Client: My target is an excisionase family DNA binding protein from Eubacteriales, possibly a single domain: MDKELLAYKRKLEERLSDKPLWEKECLTVDEAAEYSGIGRTKIRELIRKKKCPFVTQMGTQYFIVRKKFDSYIEKQTHI

My starting antibody Fv is: VH: DVQLQESGPGLVKPSQSLSLTCSVTGYSISNTGPWSWIRQFPGNKLEWMGYIDSKGKTGFNPSLKSRFSITRDTSKNQFFLKLNSVTTEDTATYYCTRGHLGGPRAKFWGQGTSVTVSS VL: DIQLTQTTSSLSASLGDRVTISCRASQDIRDYLNWYQQKPDGTVKLLIYYASNLASGVPSRFTASGSGRDYSLAISNLEQEDIATYFCQQDRSLPVTFGGGTKLEIK

A model of the two together, with the target as the first chain:
Amino acid sequence: MDKELLAYKRKLEERLSDKPLWEKECLTVDEAAEYSGIGRTKIRELIRKKKCPFVTQMGTQYFIVRKKFDSYIEKQTHI
Amino acid sequence: DVQLQESGPGLVKPSQSLSLTCSVTGYSISNTGPWSWIRQFPGNKLEWMGYIDSKGKTGFNPSLKSRFSITRDTSKNQFFLKLNSVTTEDTATYYCTRGHLGGPRAKFWGQGTSVTVSS
Amino acid sequence: DIQLTQTTSSLSASLGDRVTISCRASQDIRDYLNWYQQKPDGTVKLLIYYASNLASGVPSRFTASGSGRDYSLAISNLEQEDIATYFCQQDRSLPVTFGGGTKLEIK
């Protein structure tokens, strides 16, 4: 309606655009790996953790919310 | 720890090309960037010039048009600025930077190198 | 291009004061606003990213807020080491652009 619908529209607009990864609000696992330099296996490990703060689901696919991903990574000491 | 250091001539004549080197230690430039050039004019105005990423892709400030290029030598862990057809308006302190968390906000900055364009 | 305006170009304050520095964008930049500190020797440090997040190693007396087009940086309990020029910067879209800077002096 509402914040969730607005977030969905933004994600769709990014899928249709040709912009750099750092201009996208949502990333696939592959995009997040390229963007961050963190391996795909490690990112999938983080997603599997209970209540992962940076993942969202759109249909059957998981997406990484870049702002939340950045904040999470910045707070970690062991990645 | 990542460290960046600019080097190159401090004085360039108008119409010539300016070439600067950024030497990086403590981190491979083949890893996540972006690796960027930012300059600061007299009067403190900052201008982002452009970047090269870990895969060698580049993007430039349109204000520099085709005068500006960035290249790299991954075996030396260096990236380079070339600015053609300089004028006195290109007089500035030039910084090389590495982005924060894969984005273009600059977490790591070199010390800056002063370049004067004068006859 | 997205323009950033820092209307105050310089300000003076006393040790222990709280100061606020403003930054206004020419359009909504959706919190893609960062703050940098440049010391008199030219050394530059990232202070704040995504409008309000404190970067690693930055003292907690630095805080920031804002949204849309209007953003601010606040410095509490001013110390001598806070003598610097403060720049806002947007990375919502290329080209990356900076504000004109606000020079802070301590009297």

Where do they meet?

Consultant: On a mostly helical surface that includes target Trp22 to Glu25, Glu34 to Gly37, and Arg66 to Glu74. Numbering is sequential along each chain. All structures and binding outcomes here are computed estimates, not measurements.

Client: How does heavy L101Y+R105H fare?

Consultant: Heavy Leu101 rests on target Asp70 and Ile73, its backbone hydrogen-bonded to Tyr35, while heavy Arg105 forms a salt bridge with Asp70. The trial comes out level with the start. Tyrosine keeps only Ile73 and histidine just grazes Asp70. Relieving repulsion from target Arg66 may offset the losses.

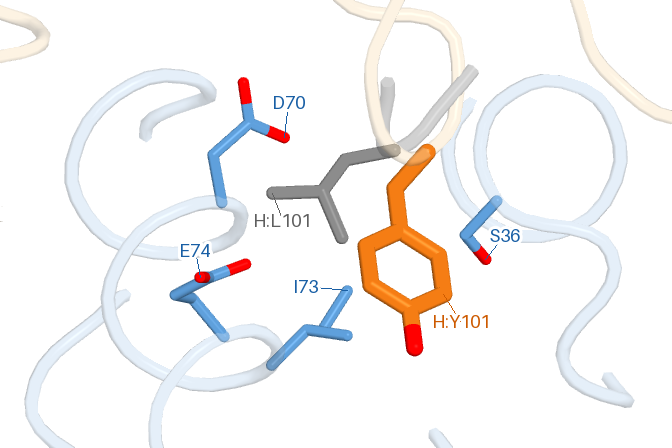
Heavy L101Y near target Asp70 and Ile73, with the old side chain gray, the new one orange and target residues blue. Dashes in these pictures mark polar contacts in a single prediction; a bond that most other predictions lack is treated as absent in the text.

Client: What about heavy K55I?

Consultant: Heavy Lys55 lies against target Glu34. The calculation has no real preference, so the start stays. Isoleucine hardly reaches Glu34, suggesting that this contact contributes little here.

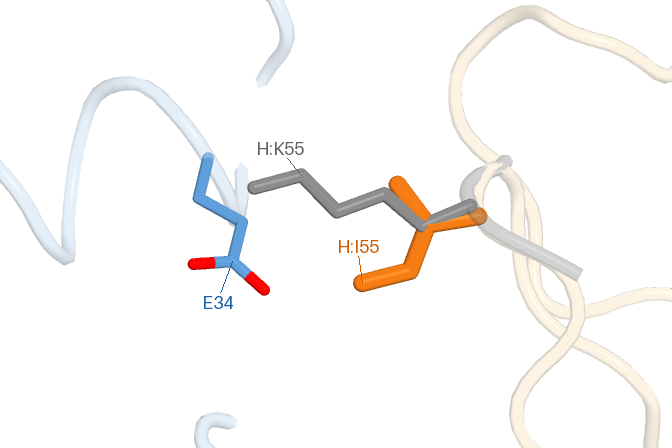
Heavy K55I beside target Glu34.

Client: And light D91E?

Consultant: Light Asp91 only brushes target Trp22. The result is essentially unchanged, and the mutation is left out. The longer glutamate skims Trp22 and target Arg66, apparently too lightly to matter.

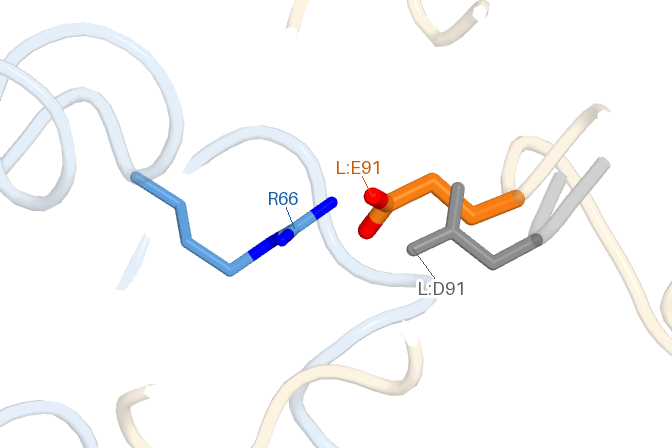
Light D91E near target Arg66.

Client: What happens with heavy Y51K + light D31E?

Consultant: Heavy Tyr51 sits against target Trp22, and light Asp31 grazes target Lys67. The pair is disfavored by the calculation. No reliable placement emerges, so losing an aromatic partner for Trp22 is only a plausible cause, and neither mutation can be singled out.

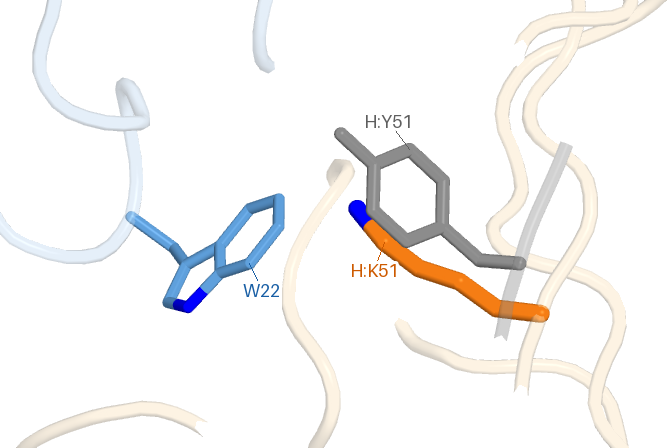
Heavy Y51K beside target Trp22.

Client: How about light Y50R?

Consultant: Light Tyr50 hydrogen-bonds to target Arg66 and Asp70 and lies against Lys67 and Asp70. By the score, the variant is inferior to the start. Its position on the target is uncertain, but arginine probably sacrifices the ring's fit while bringing positive charge near two basic residues.

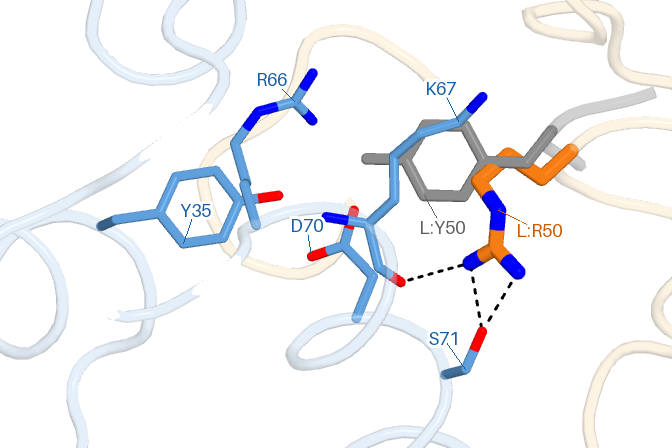
Light Y50R among target Arg66, Lys67 and Asp70.

Client: What does heavy Y51W+P104D do?

Consultant: Heavy Tyr51 and Pro104 both press against target Trp22. The calculation strongly disfavors this trial, and there is no dependable complex to inspect. A bulkier ring might crowd Trp22, and a carboxylate would be a poor neighbor for its nonpolar face. Either could be responsible.

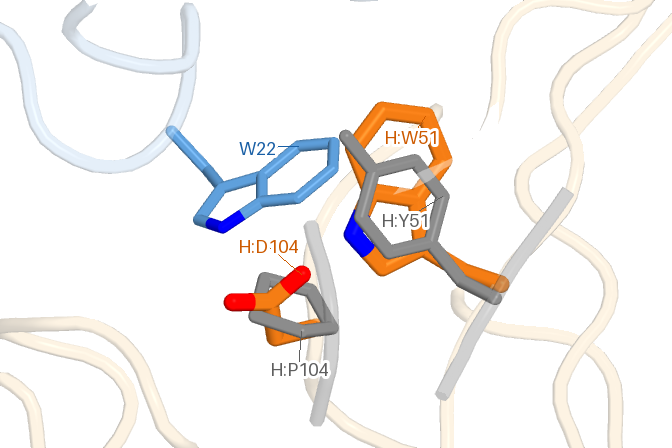
Heavy Y51W+P104D around target Trp22.

Client: And light R92K?

Consultant: Light Arg92 sits close to target Lys19, another positive charge. The trial roughly ties with the start, so arginine stays. Lysine avoids that close approach but scarcely touches target Glu23, which suggests the repulsion costs little.

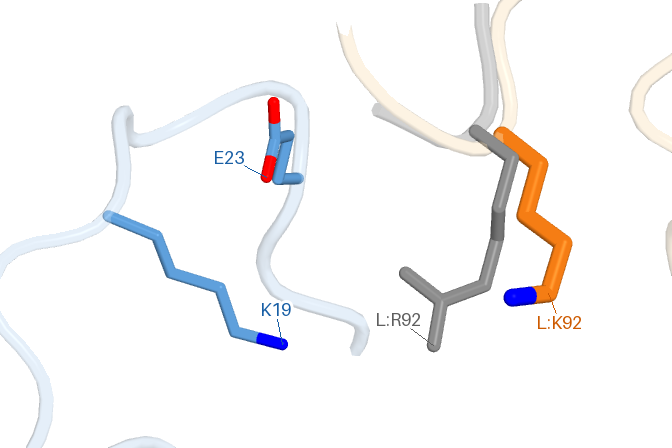
Light R92K near target Lys19 and Glu23.

Client: What about heavy H100F?

Consultant: Heavy His100 hydrogen-bonds to target Glu74. Phenylalanine is favored by the calculation, giving a new best design so far. Its ring lies across target Asp70, Ile73 and Glu74, and neighboring heavy Leu101 now also packs against target Tyr35, Ser36 and Phe69. Even acidic residues offer nonpolar carbons to a ring, and this broader packing probably outweighs the lost hydrogen bonds, including those from heavy Thr32 to the target backbone.

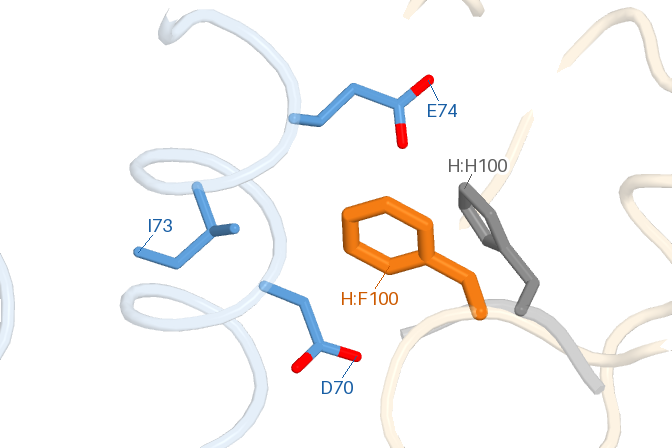
Heavy H100F beside target Asp70, Ile73 and Glu74.

Client: From there, how does heavy F100L compare?

Consultant: Heavy Phe100 covers target Asp70, Ile73 and Glu74. Leucine is inferior by the score, so phenylalanine stays. Only the Glu74 contact survives, and heavy Leu101 loses target Ser36 and Phe69. Being hydrophobic seems insufficient, as does histidine's smaller, polar ring. A broad, nonpolar face appears to suit the spot.

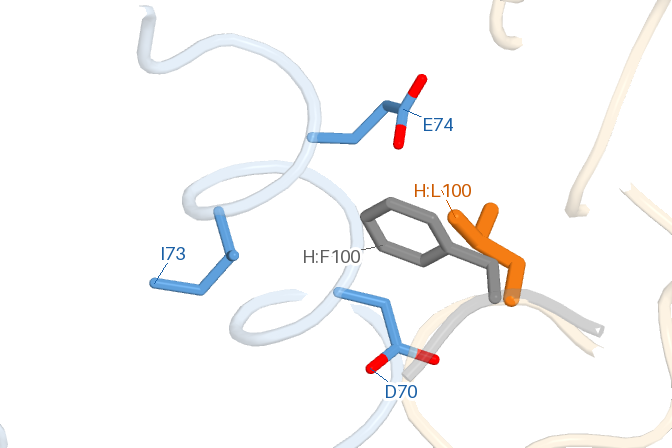
Heavy F100L beside target Asp70, Ile73 and Glu74.

Client: And heavy S54Y?

Consultant: Heavy Ser54 has no consistent contact with the target. The variant is superior by the score, and the mutation joins H100F in the best design so far. Tyrosine hydrogen-bonds to the backbone of target Glu34, probably because its hydroxyl reaches farther than serine's. Hydrogen bonds also appear between heavy Tyr51 and target Trp22, and between light Arg92 and the backbone of target Glu23.

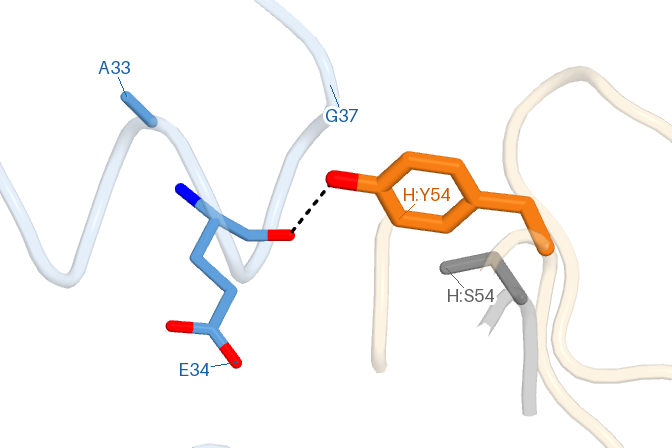
Heavy S54Y near target Ala33, Glu34 and Gly37.

Client: What happens with light Y32R?

Consultant: Light Tyr32 rests against target Glu25 and Lys67. Arginine is heavily disfavored by the calculation, and no trustworthy arrangement results. Although it could in principle pair with Glu25, lost ring packing and repulsion from Lys67 may dominate.

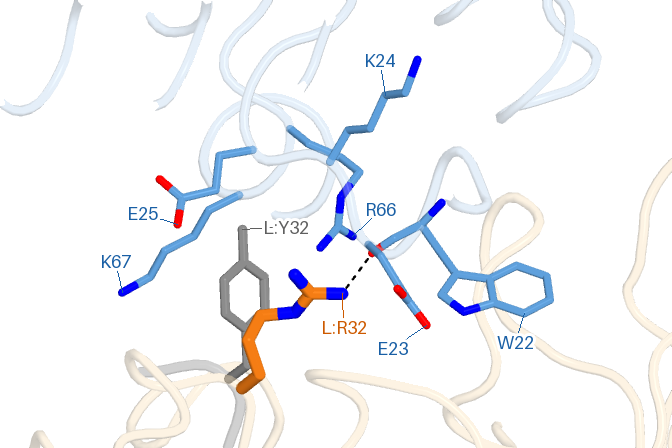
Light Y32R near target Glu25, Arg66 and Lys67.

Client: How about heavy R98F + light R30V?

Consultant: Heavy Arg98 makes no lasting target contact. Light Arg30 packs and forms a salt bridge with target Glu25, lies near Arg10, and hydrogen-bonds through its backbone to Lys67. This pair is far inferior by the score. The new contacts cannot be read reliably. Valine cannot form the salt bridge, and replacing heavy Arg98 might disturb the heavy CDR3 loop.

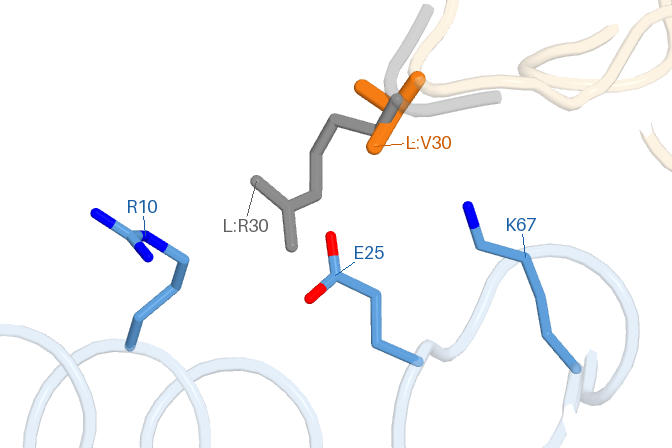
Light R30V near target Arg10, Glu25 and Lys67.

Client: And light R30V+L94Y?

Consultant: Light Arg30 again starts paired with target Glu25, while light Leu94 touches target Trp22 and bonds through its backbone to Glu23. The calculation disfavors the combination. Tyrosine preserves leucine's contacts, but valine keeps only the backbone bond to target Lys67. Light Tyr32 also loses Glu25, and heavy Tyr51 loses Trp22. Both trials containing R30V point toward the salt bridge mattering, though neither isolates it.

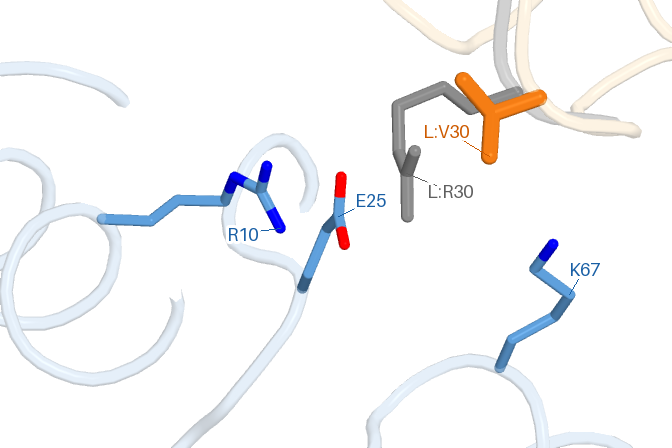
Light R30V with target Arg10, Glu25 and Lys67.

Client: What does heavy T32V+G59E do?

Consultant: Heavy Thr32 leans on target Ser36, and heavy Gly59 has no stable contact. Together the mutations are favored by the calculation, and both enter the best design so far. Valine still meets Ser36, glutamate grazes target Pro20, and heavy Lys55 regains its packing against target Glu34. Threonine's hydroxyl may be dispensable with its hydrogen bonds to the target already gone, but these small changes do not clearly explain the gain or assign it to either mutation.

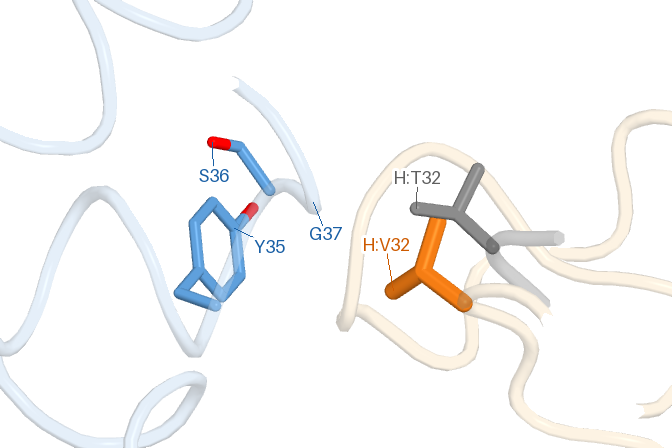
Heavy T32V beside target Tyr35, Ser36 and Gly37.

Client: And heavy Y54F?

Consultant: Heavy Tyr54 hydrogen-bonds to the backbone of target Glu34. The two versions are about equal by the score, so tyrosine stays. Phenylalanine lacks that bond and only brushes Glu34. This revises the earlier explanation: the advantage over serine may owe more to the aromatic ring than to the hydroxyl.

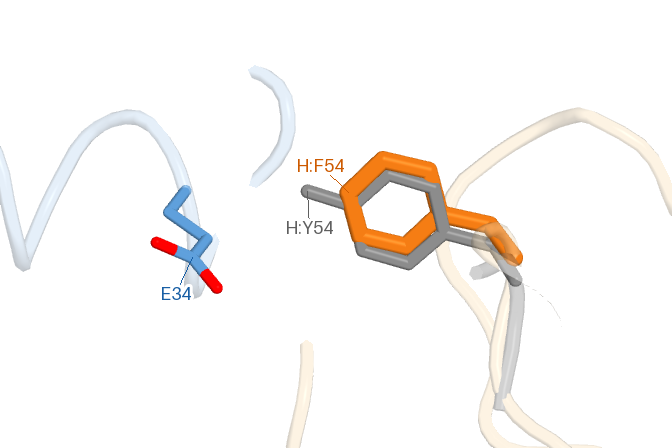
Heavy Y54F beside target Glu34.

Client: Which design is best overall?

Consultant: The one carrying heavy T32V+S54Y+G59E+H100F, with the light chain unchanged: VH: DVQLQESGPGLVKPSQSLSLTCSVTGYSISNVGPWSWIRQFPGNKLEWMGYIDYKGKTEFNPSLKSRFSITRDTSKNQFFLKLNSVTTEDTATYYCTRGFLGGPRAKFWGQGTSVTVSS VL: DIQLTQTTSSLSASLGDRVTISCRASQDIRDYLNWYQQKPDGTVKLLIYYASNLASGVPSRFTASGSGRDYSLAISNLEQEDIATYFCQQDRSLPVTFGGGTKLEIK

The calculation favors it over the start by a large margin, though confidence in its predicted interface is moderate.

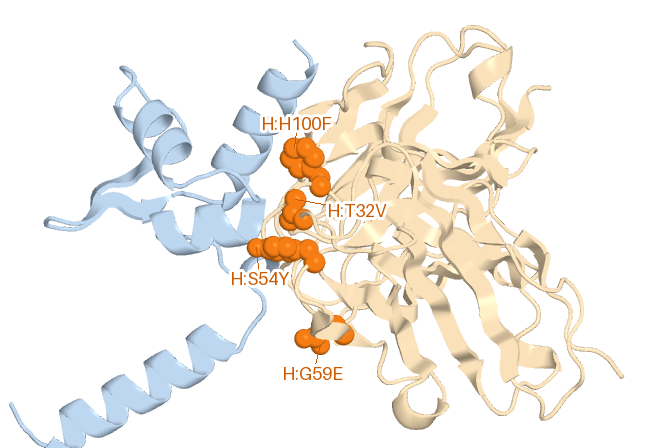
The whole final complex, with the target pale blue, the binder pale orange and side chains that differ from the start as orange spheres.

Client: So what does this target want from a binder?

Consultant: The predictions favor nonpolar packing around target Ile73, with phenylalanine at heavy 100 and heavy Leu101 beside it. Heavy Arg105 and Lys107 pair with target Asp70 and Glu74, although heavy 101 and 105 tolerate a joint change. An aromatic ring suits heavy 54, and heavy Val32 and Glu59 are favored as a pair.

Target Trp22 is met by heavy Tyr51, heavy Pro104 and light Leu94. Light Tyr32 and Tyr50 lie against target Lys67, and light Arg30 supplies a positive partner for target Glu25. For predicted binding, avoid arginine in place of either of those light tyrosines, leucine at heavy 100, and combinations that put charge at heavy 51 or 104 or remove light Arg30.